The target is an ArsC family reductase from Pseudomonadota.

Target sequence: MTVLLYGIPNCDTVKKARTWLDANGVAYTFHDFKKQGVDEAMLRGWLKHVPLATLLNRKGTTWRTLSDADKARAEQEAGAIALMQQSPSLIKRPVLAHDGKVMVGFSADQYAGQF

Starting antibody Fv, numbered sequentially along each chain: VH: EVQLVESGGGLVQPGGSLRLSCAASGFDLSHYEMNWVRQAPGKGLEWVGEILNFDFDFTTHYAESVKGRFTISRDDSKNSLYLQMNSLKTEDTAVYYCARLRYDIQNEADPNYLEQPWGQGTTVTVSS VL: DIVMTQTPLSLSVTPGQPASISCKSSQSLEDSEGDDELNWVLQKPGQSPQRLIYEASNRDSGVPDRFSGSGSGTDFTLKISRVEAEDVGVYYCMQTLQYVTFGQGTKLEIK

Co-folded model of the target and the binder:
């Protein structure tokens, strides 16, 4: 069992990803950011595979509500990690981890190419 | 197709109250920041306030001219946005629009996420 | 807090001629992704506002290519290369960086 899907269950892109995985017979474990939290090791693990700009949503509501000081902290990876732990909605959803690969967001074509 | 439809406008006396509605179709209202914008007769557009998405428990913000008198709310089961207007003044006379003025890259799986729908507006007249 | 200033407030243009509208903001509209959060919105007579340009220079779907937006930071311009009768209305610049603020509007009329 090697398919891990991370996100917030009410999010439309997460629902689409789960629907696709179910329809294609892919077994997966879902990690709910809000209930189970997000730790530093998880974030650093993903950042070995995807750039920070891909993982951190700076074009959305959560980012827009941050103070200028917090936005400035996110210019450094360590600060961005701290912010994503504090406010998991800053993490672009879903994150799919499978077979040493990490994908951010949902695309049916990309999922089909992975499985 | 994304659409917004306002209703509930009418004639009301100063000091009165009115509730406006905005019904959304073609997108999930709870995933977006939503705004009310008004336009007094012969005047320009004026921002009234916003309601944030579900990640922020739908926190609201208001223009100073309406703060404490107007309340934005939503009903997710009806995919609808509301503007409760209390203690109305003659200067609140305007056409009121609901609009989706911002996007969130998180919503990019929705092909319409970059669109900026505006309703057709509903007229509020505050007069003796 | 962000103040948007449009010039001119009124234009009267012969059909087929160009038009240009300026918008200045009291502070930079560049967001953290390097995009300018400046929109151009047209309100035709008797109609709801409709966006023409987002992020300073991107035309919305269905907007004719005679409309172009340019500028960055605090200074922005909307140009219409060849004004047509259906272009009449009021043009607003609108910032979406910090809450929402509109310019005063520029009324475009055909001469």
């Amino acid at each position: 069992m090697t398919v891990l899907l991370y996100g917030i269950p009410n999010c439309d892109t997460v629902k689409k990803a789960r629907t696709w995985l179910d329809a294609n017979g892919v077994a997966y474990t879902f990690h709910d950011f809000k209930k189970q939290g997000v730790d530093e090791a998880m974030l650093r693990g993903w950042l070995k595979h995807v750039p920070l700009a891909t993982l951190l949503n700076r074009k959305g509501t959560t980012w827009r509500t941050l103070s200028d000081a917090d936005k400035a902290r996110a210019e450094q990876e360590a600060g961005a990690i701290a912010l994503m732990q504090q406010s998991p909605s800053l993490i672009k959803r879903p994150v799919l981890a499978h077979d040493g690969k990490v994908m951010v967001g949902f695309s049916a074509d990309q999922y089909a190419g992975q499985f | 197709e994304v659409q917004l439809v306002e209703s509930g406008g009418g004639l009301v006396q100063p000091g009165g109250s009115l509730r406006l509605s905005c019904a959304a179709s073609g997108f999930d209202l709870s995933h977006y920041e939503m705004n009310w914008v008004r336009q007094a007769p012969g005047k320009g557009l004026e921002w009234v306030g916003e309601i944030l998405n579900f990640d922020f428990d739908f926190t609201t913000h208001y223009a100073e001219s309406v703060k404490g008198r107007f309340t934005i709310s939503r009903d997710d089961s009806k995919n609808s946005l509301y503007l409760q207007m209390n203690s109305l003044k003659t200067e609140d006379t305007a056409v009121y629009y609901c609009a989706r003025l911002r996007y969130d890259i998180q919503n990019e799986a929705d092909p319409n996420y970059l669109e900026q729908p505006w309703g057709q507006g509903t007229t509020v007249t505050v007069s003796s | 807090d962000i103040v948007m200033t449009q010039t001119p407030l009124s234009l009267s243009v012969t059909p087929g001629q160009p038009a240009s509208i300026s918008c200045k903001s009291s502070q930079s509209l560049e967001d953290s992704e390097g995009d300018d959060e400046l929109n151009w919105v047209l309100q035709k007579p008797g109609q709801s506002p409709q966006r023409l340009i987002y992020e300073a220079s991107n035309r919305d779907s269905g907007v004719p290519d005679r409309f172009s937006g340019s500028g960055s930071g605090t200074d922005f311009t909307l140009k219409i290369s060849r004004v047509e009768a259906e272009d009449v209305g009021v043009y607003y610049c609108m910032q979406t960086l910090q809450y929402v603020t509109f310019g005063q509007g520029t009324k475009l009329e055909i001469k």

All structures and outcomes here are predictions, and none rests on a binding measurement.

The first trial mutates VH Tyr103 to Phe and VH Asp104 to Asn, both in CDR-H3. The tyrosine lies against target Lys59 and hydrogen-bonds through its backbone to target Arg64, while the aspartate touches target Gly60 and hydrogen-bonds to Asn57 and the Thr61 backbone. In silico, the variant greatly underperforms the parent, meaning the best design so far. It has no reliably modelled pose. The aspartate may need both oxygens as acceptors, but its role cannot be separated from that of the tyrosine hydroxyl.

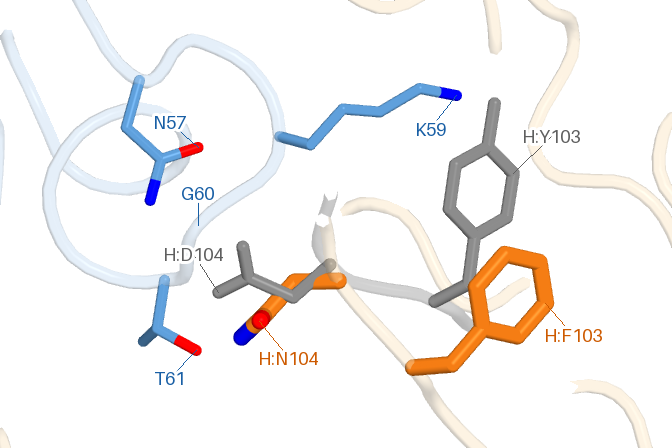
VH Tyr103 to Phe and Asp104 to Asn, with old side chains in gray, new ones in orange and target Asn57, Lys59, Gly60 and Thr61 in blue. Here and below, any dashes link polar atoms that lie close in one sampled model; a bond that most other predictions lack is treated as absent in the text.

The second trial changes VH Gln106 to Glu. This CDR-H3 glutamine rests against target Cys11 and Arg93, hydrogen-bonding to Thr13 and the Arg93 backbone. The mutant underperforms by a wide margin in silico, and its placement on the target is uncertain. Glutamate keeps the shape but adds a charge and cannot donate a hydrogen bond, suggesting that the neutral amide matters.

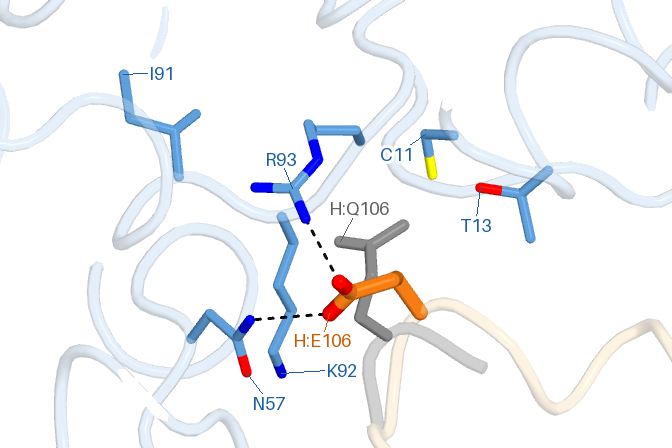
VH Gln106 to Glu, near target Cys11, Thr13 and Arg93.

In the third trial, VH Gln106 to Met accompanies VH Phe54 to His, which replaces a CDR-H2 ring touching target Asn10. The pair heavily underperforms the parent in silico and yields no trustworthy complex. Methionine lacks the amide, consistent with the previous result, although the more polar ring at VH position 54 could also contribute.

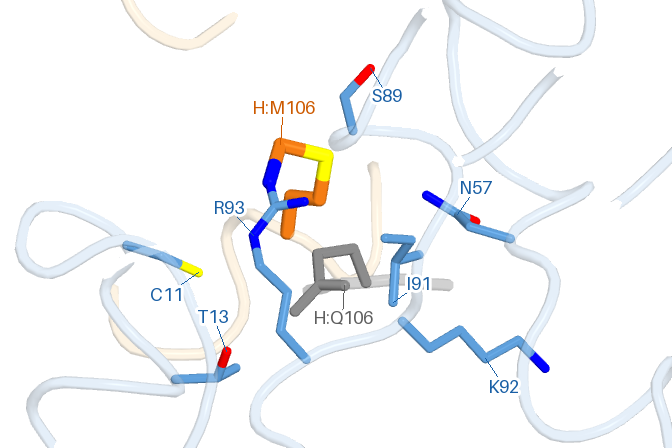
VH Gln106 to Met, with target Cys11, Thr13, Ser89 and Arg93.

The fourth trial mutates VL Ser32 to Tyr in CDR-L1. The serine contacts target Arg58 and Trp63, hydrogen-bonding to the tryptophan and, through its backbone, to the arginine. This variant underperforms in silico. Tyrosine still touches both residues and reaches target Lys71, but the hydrogen bonds disappear, as do those from VH Asp55 to target Ser89 and from VH Tyr103 to target Arg64. The larger ring probably disturbs the fit beyond its own site.

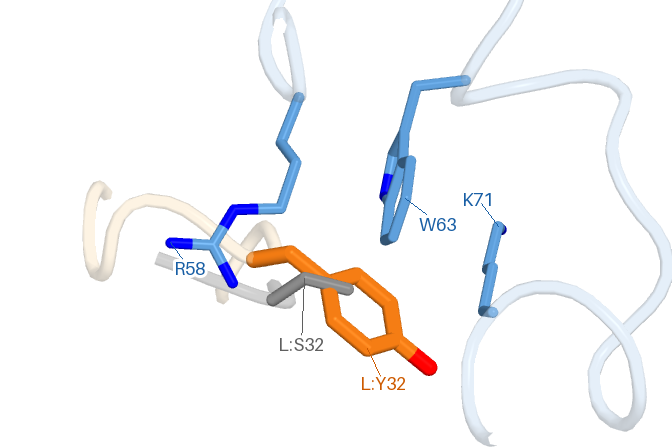
VL Ser32 to Tyr, beside target Arg58, Trp63 and Lys71.

The fifth trial combines VH His31 to Gln in CDR-H1 with VH Ala109 to Tyr in CDR-H3. The histidine touches target Asp12 and hydrogen-bonds to the Asn10 backbone; the alanine touches target Thr13 and bonds through its backbone to Lys16. The combination outperforms the parent in silico, and both mutations are carried forward. VH Gln31 adds a hydrogen bond to the backbone of target Asp12 and a contact with Cys11. VH Tyr109 lies along the target helix bearing Asp12, Thr13 and Lys16, and hydrogen-bonds to Asp12. Fuller engagement of this segment may explain the gain, though neither mutation is tested alone.

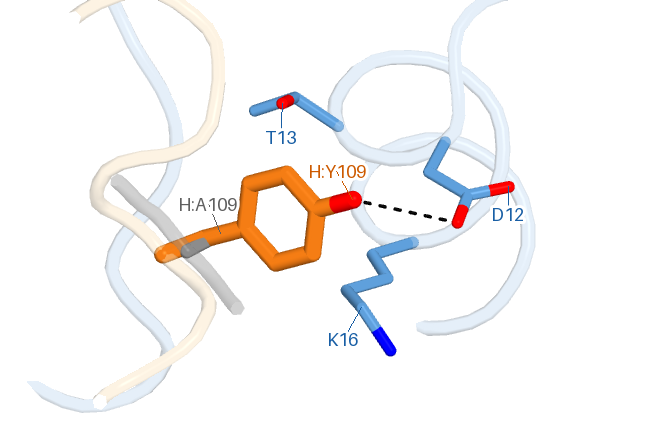
VH Ala109 to Tyr, with target Asp12, Thr13 and Lys16.

The sixth trial introduces VH Gln106 to Pro and VL Ser32 to Arg. In the parent, the glutamine engages target Cys11, Thr13 and Arg93, and the serine hydrogen-bonds to target Trp63. In silico, the result underperforms severely. The antibody shifts, leaving the proline with only a backbone hydrogen bond to target Asn57. The arginine pairs with target Asp68 but approaches the like-charged Lys71, and VH Asp55 loses its salt bridge to target Arg93. Either proline's constrained backbone or arginine's bulk could drive the rearrangement.

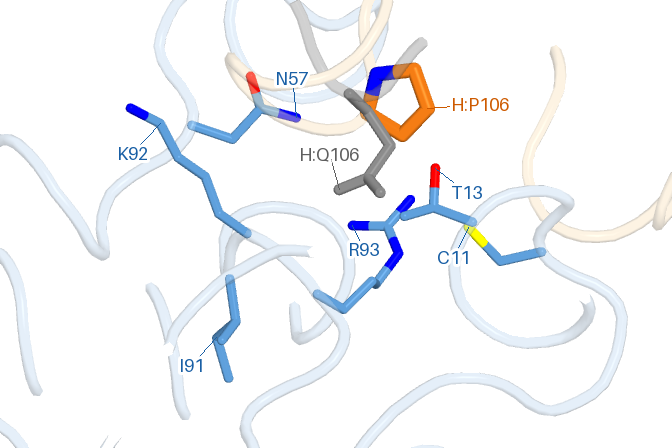
VH Gln106 to Pro, among target Cys11, Thr13, Asn57 and Arg93.

The seventh trial changes VH Arg102 to Asp, reversing the charge of a CDR-H3 residue that lies against the similarly positive target Arg64. The mutant substantially underperforms in silico. In an altered pose, the aspartate hydrogen-bonds to target Thr61 and forms no salt bridge with Arg64. VH Asp104 loses its bond to the target Thr61 backbone, and VH Gln106 parts from target Cys11. The arginine's packing may support the loop enough to outweigh any repulsion.

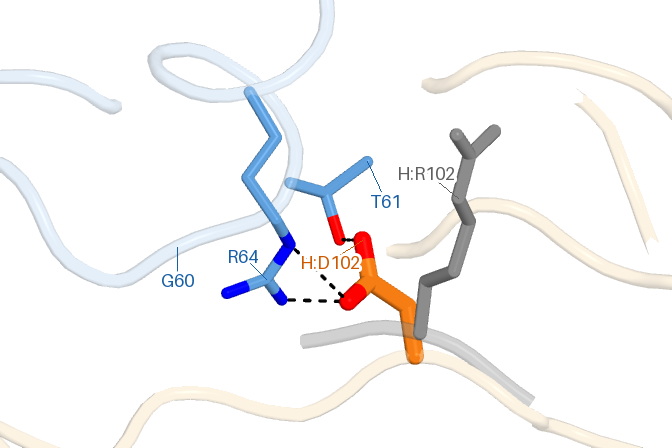
VH Arg102 to Asp near target Gly60, Thr61 and Arg64, with the parent overlaid on the new pose.

The eighth trial pairs VH Gln106 to Lys with VL Leu97 to Gln. The original glutamine meets target Cys11, Thr13 and Arg93, whereas the CDR-L3 leucine only grazes target Arg64. This variant greatly underperforms in silico, with no dependable pose from which to read contacts. A positive charge beside target Arg93 and the missing amide are plausible causes, but an effect of the VL mutation cannot be excluded.

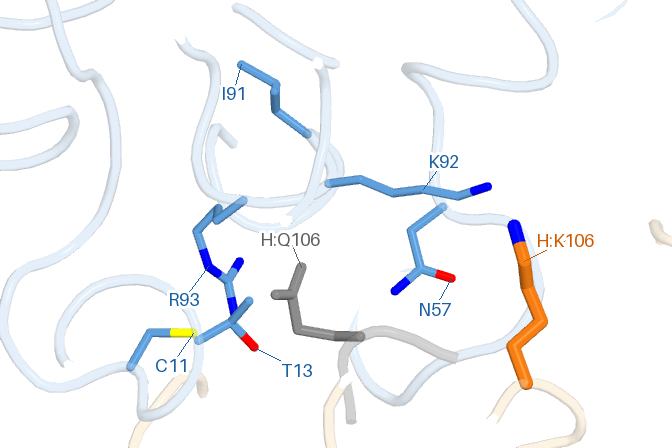
VH Gln106 to Lys near target Cys11, Thr13, Lys92 and Arg93, with the variant overlaid on the parent's pose.

The ninth trial mutates VH Gln31 to Asn, shortening a side chain that touches target Cys11 and Asp12 and hydrogen-bonds to the Asn10 and Asp12 backbones. The mutant outperforms in silico and becomes the parent. Asparagine keeps those hydrogen bonds while giving up the Cys11 contact, and VH Asn53 now touches target Thr61. The shorter amide may satisfy the same backbone groups with less flexibility to lose.

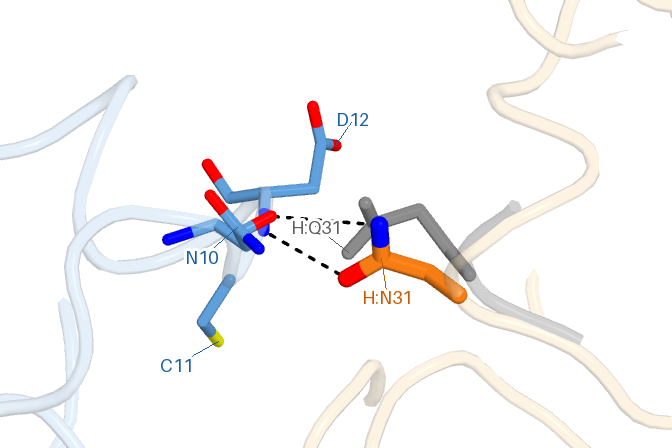
VH Gln31 to Asn, alongside target Asn10, Cys11 and Asp12.

The tenth trial makes two CDR-H3 mutations, VH Tyr103 to Trp and VH Glu108 to Trp. The tyrosine contacts target Lys59 and Arg64, while the glutamate has no persistent partner in this parent. Together they underperform sharply in silico, and the complex cannot be placed with confidence. The indoles may crowd the loop, but no contacts are available to confirm this.

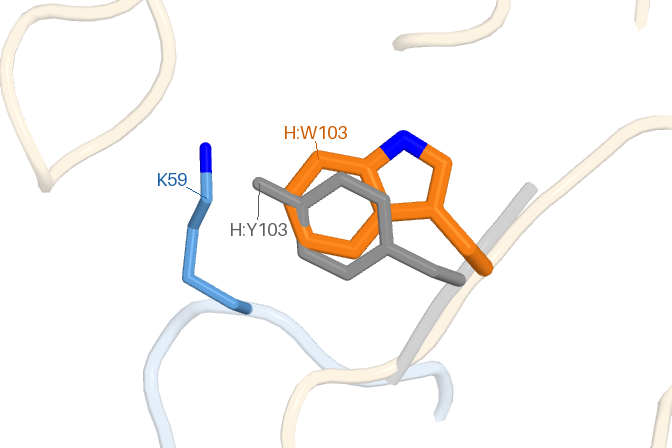
VH Tyr103 to Trp, next to target Lys59.

The eleventh trial changes VH Glu33 to Gln and VL Asp35 to Glu. The CDR-H1 glutamate hydrogen-bonds to target Thr61 and forms a salt bridge with Arg64; the CDR-L1 aspartate pairs with target Lys59. In silico, the variant underperforms the parent by a large margin, and its pose is unresolved. Both changes look conservative, yet one removes a charge and the other extends its reach, so either could disrupt a salt bridge.

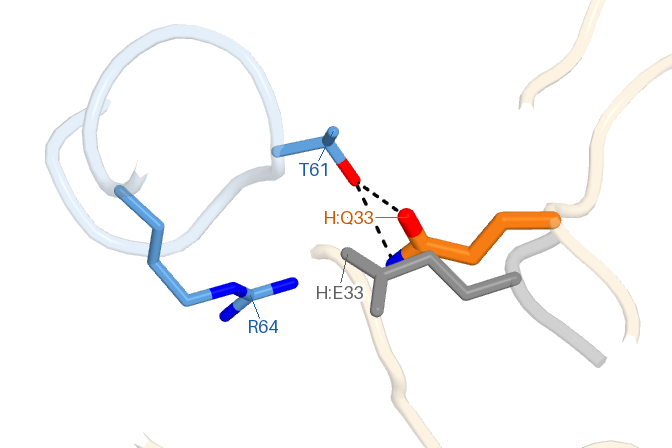
VH Glu33 to Gln, with target Thr61 and Arg64.

The twelfth trial combines VH Phe56 to Leu with VH Tyr109 to Ala. The CDR-H2 phenylalanine covers Thr61, Thr62 and Thr65 on a target helix, and the tyrosine now lies against target Thr13, Gly105 and Phe106. This pair outperforms the parent in silico, and both mutations are retained. Leucine covers the same threonines, suggesting that they do not require an aromatic partner. Alanine gives up the tyrosine's packing but recovers its backbone hydrogen bond to target Lys16. The gain cannot be assigned to either mutation, although the tyrosine appears dispensable here.

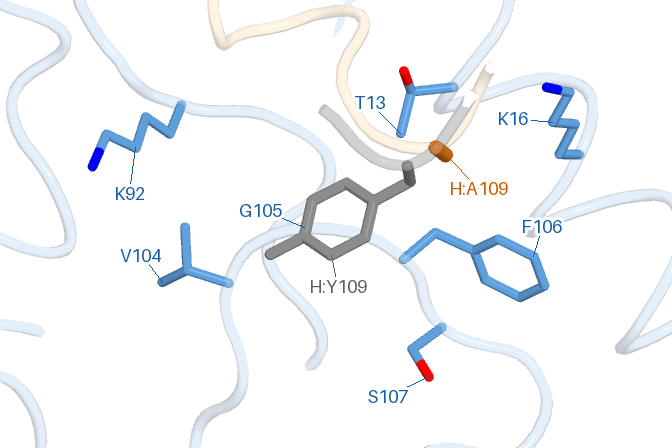
VH Tyr109 to Ala, near target Thr13, Lys16, Gly105 and Phe106.

The thirteenth trial mutates VH Leu52 to Gln and VH Asp55 to His in CDR-H2. The leucine rests on target Thr61; the aspartate touches target Ser89 and forms a salt bridge with Arg93. The double mutant underperforms heavily in silico. Glutamine scarcely reaches target Thr61, which also loses contact with VH Glu33, and histidine touches target Ile8 and Ser89 without replacing the salt bridge. Looser packing and the lost charge pair are both likely contributors.

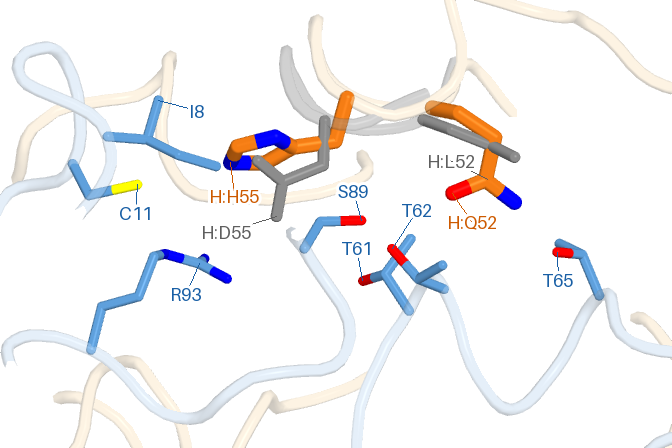
VH Leu52 to Gln and Asp55 to His, with target Ile8, Thr61, Ser89 and Arg93.

The fourteenth trial introduces VH Asp104 to Gln and VL Glu55 to Trp. The aspartate engages target Asn57, Gly60 and the Thr61 backbone, and the CDR-L2 glutamate pairs with target Lys59. In silico, this design greatly underperforms its parent. The new glutamine hydrogen-bonds only to target Thr61, and tryptophan touches Lys59 without offsetting its charge. The antibody also moves, separating VH Tyr103 from target Lys59 and breaking the bond between VH Gln106 and target Thr13. One or both carboxylates probably help hold the interface in register.

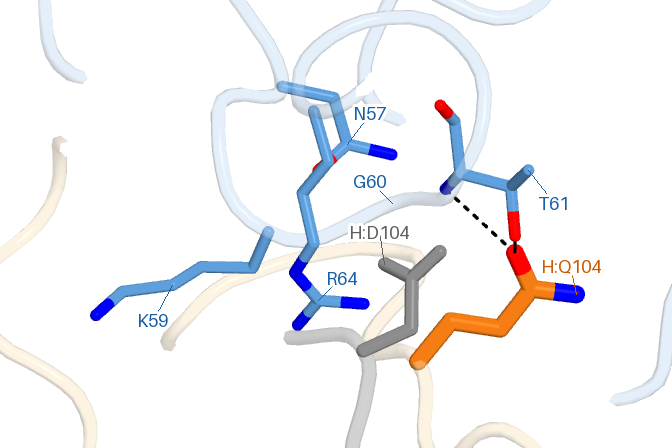
VH Asp104 to Gln, among target Asn57, Lys59, Gly60 and Thr61.

The fifteenth trial changes VL Asp31 to Leu, replacing a CDR-L1 salt-bridge partner of target Lys59. The mutant performs about level with the parent in silico and is not carried forward. Leucine lies against target Trp63 and Arg64, with a backbone hydrogen bond to the former, and VL Glu37 gains a salt bridge to target Arg64. Meanwhile, VL Ser32 loses target Trp63 and VH Tyr103 loses target Lys59. The gains and losses appear to cancel.

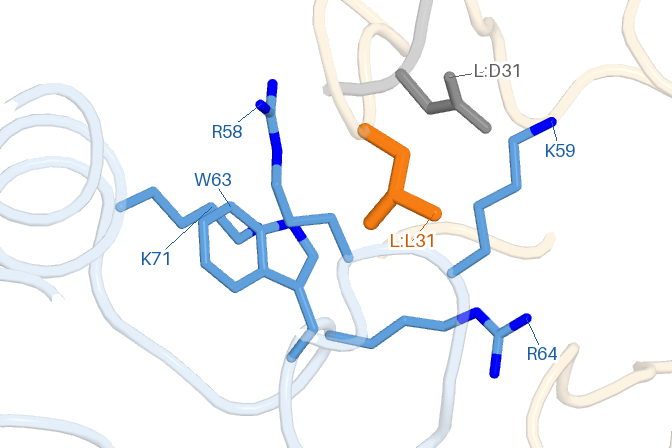
VL Asp31 to Leu, beside target Lys59, Trp63 and Arg64.

The best design overall comes from the twelfth trial: VH: EVQLVESGGGLVQPGGSLRLSCAASGFDLSNYEMNWVRQAPGKGLEWVGEILNFDLDFTTHYAESVKGRFTISRDDSKNSLYLQMNSLKTEDTAVYYCARLRYDIQNEADPNYLEQPWGQGTTVTVSS VL: DIVMTQTPLSLSVTPGQPASISCKSSQSLEDSEGDDELNWVLQKPGQSPQRLIYEASNRDSGVPDRFSGSGSGTDFTLKISRVEAEDVGVYYCMQTLQYVTFGQGTKLEIK

It differs from the start by VH His31 to Asn and VH Phe56 to Leu, since VH position 109 has returned to alanine. It greatly outperforms the starting design in silico, and its interface is predicted with confidence.

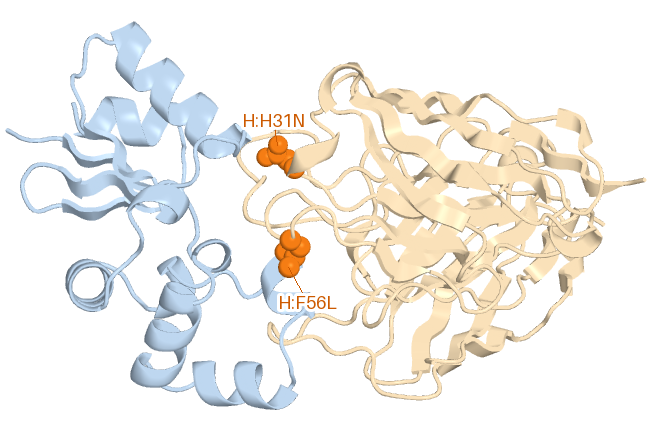
The final complex, with the target in pale blue, the binder in pale orange and side chains that differ from the start as orange spheres.

The predictions favor a binder whose CDR-H3 meets the target's backbone with closely fitted polar groups. VH Asp104 serves target Asn57 and Thr61, flanked by VH Tyr103 and Ile105 against target Lys59, and VH Gln106 supplies a neutral amide by target Cys11 and Arg93. Every variant replacing that glutamine greatly underperforms, although only glutamate is tested alone. A short amide is favored at VH position 31, facing the target Asp12 backbone. Leucines at VH positions 52 and 56 suit the target's threonine-rich helix, and alanine suffices at VH position 109.

The favored designs also answer the target's basic residues with acids: VH Glu33 for Arg64, VH Asp55 for Arg93, VL Glu33 for Arg58, and VL Asp31, Asp35, Glu37 and Glu55 around Lys59. Of these, VL Asp31 can give way to leucine at little predicted cost. The predictions discourage bulky residues in place of VL Ser32, charge reversal at VH Arg102, and changes around VH Tyr103 and Asp104, though the evidence for these last two comes only from paired mutations.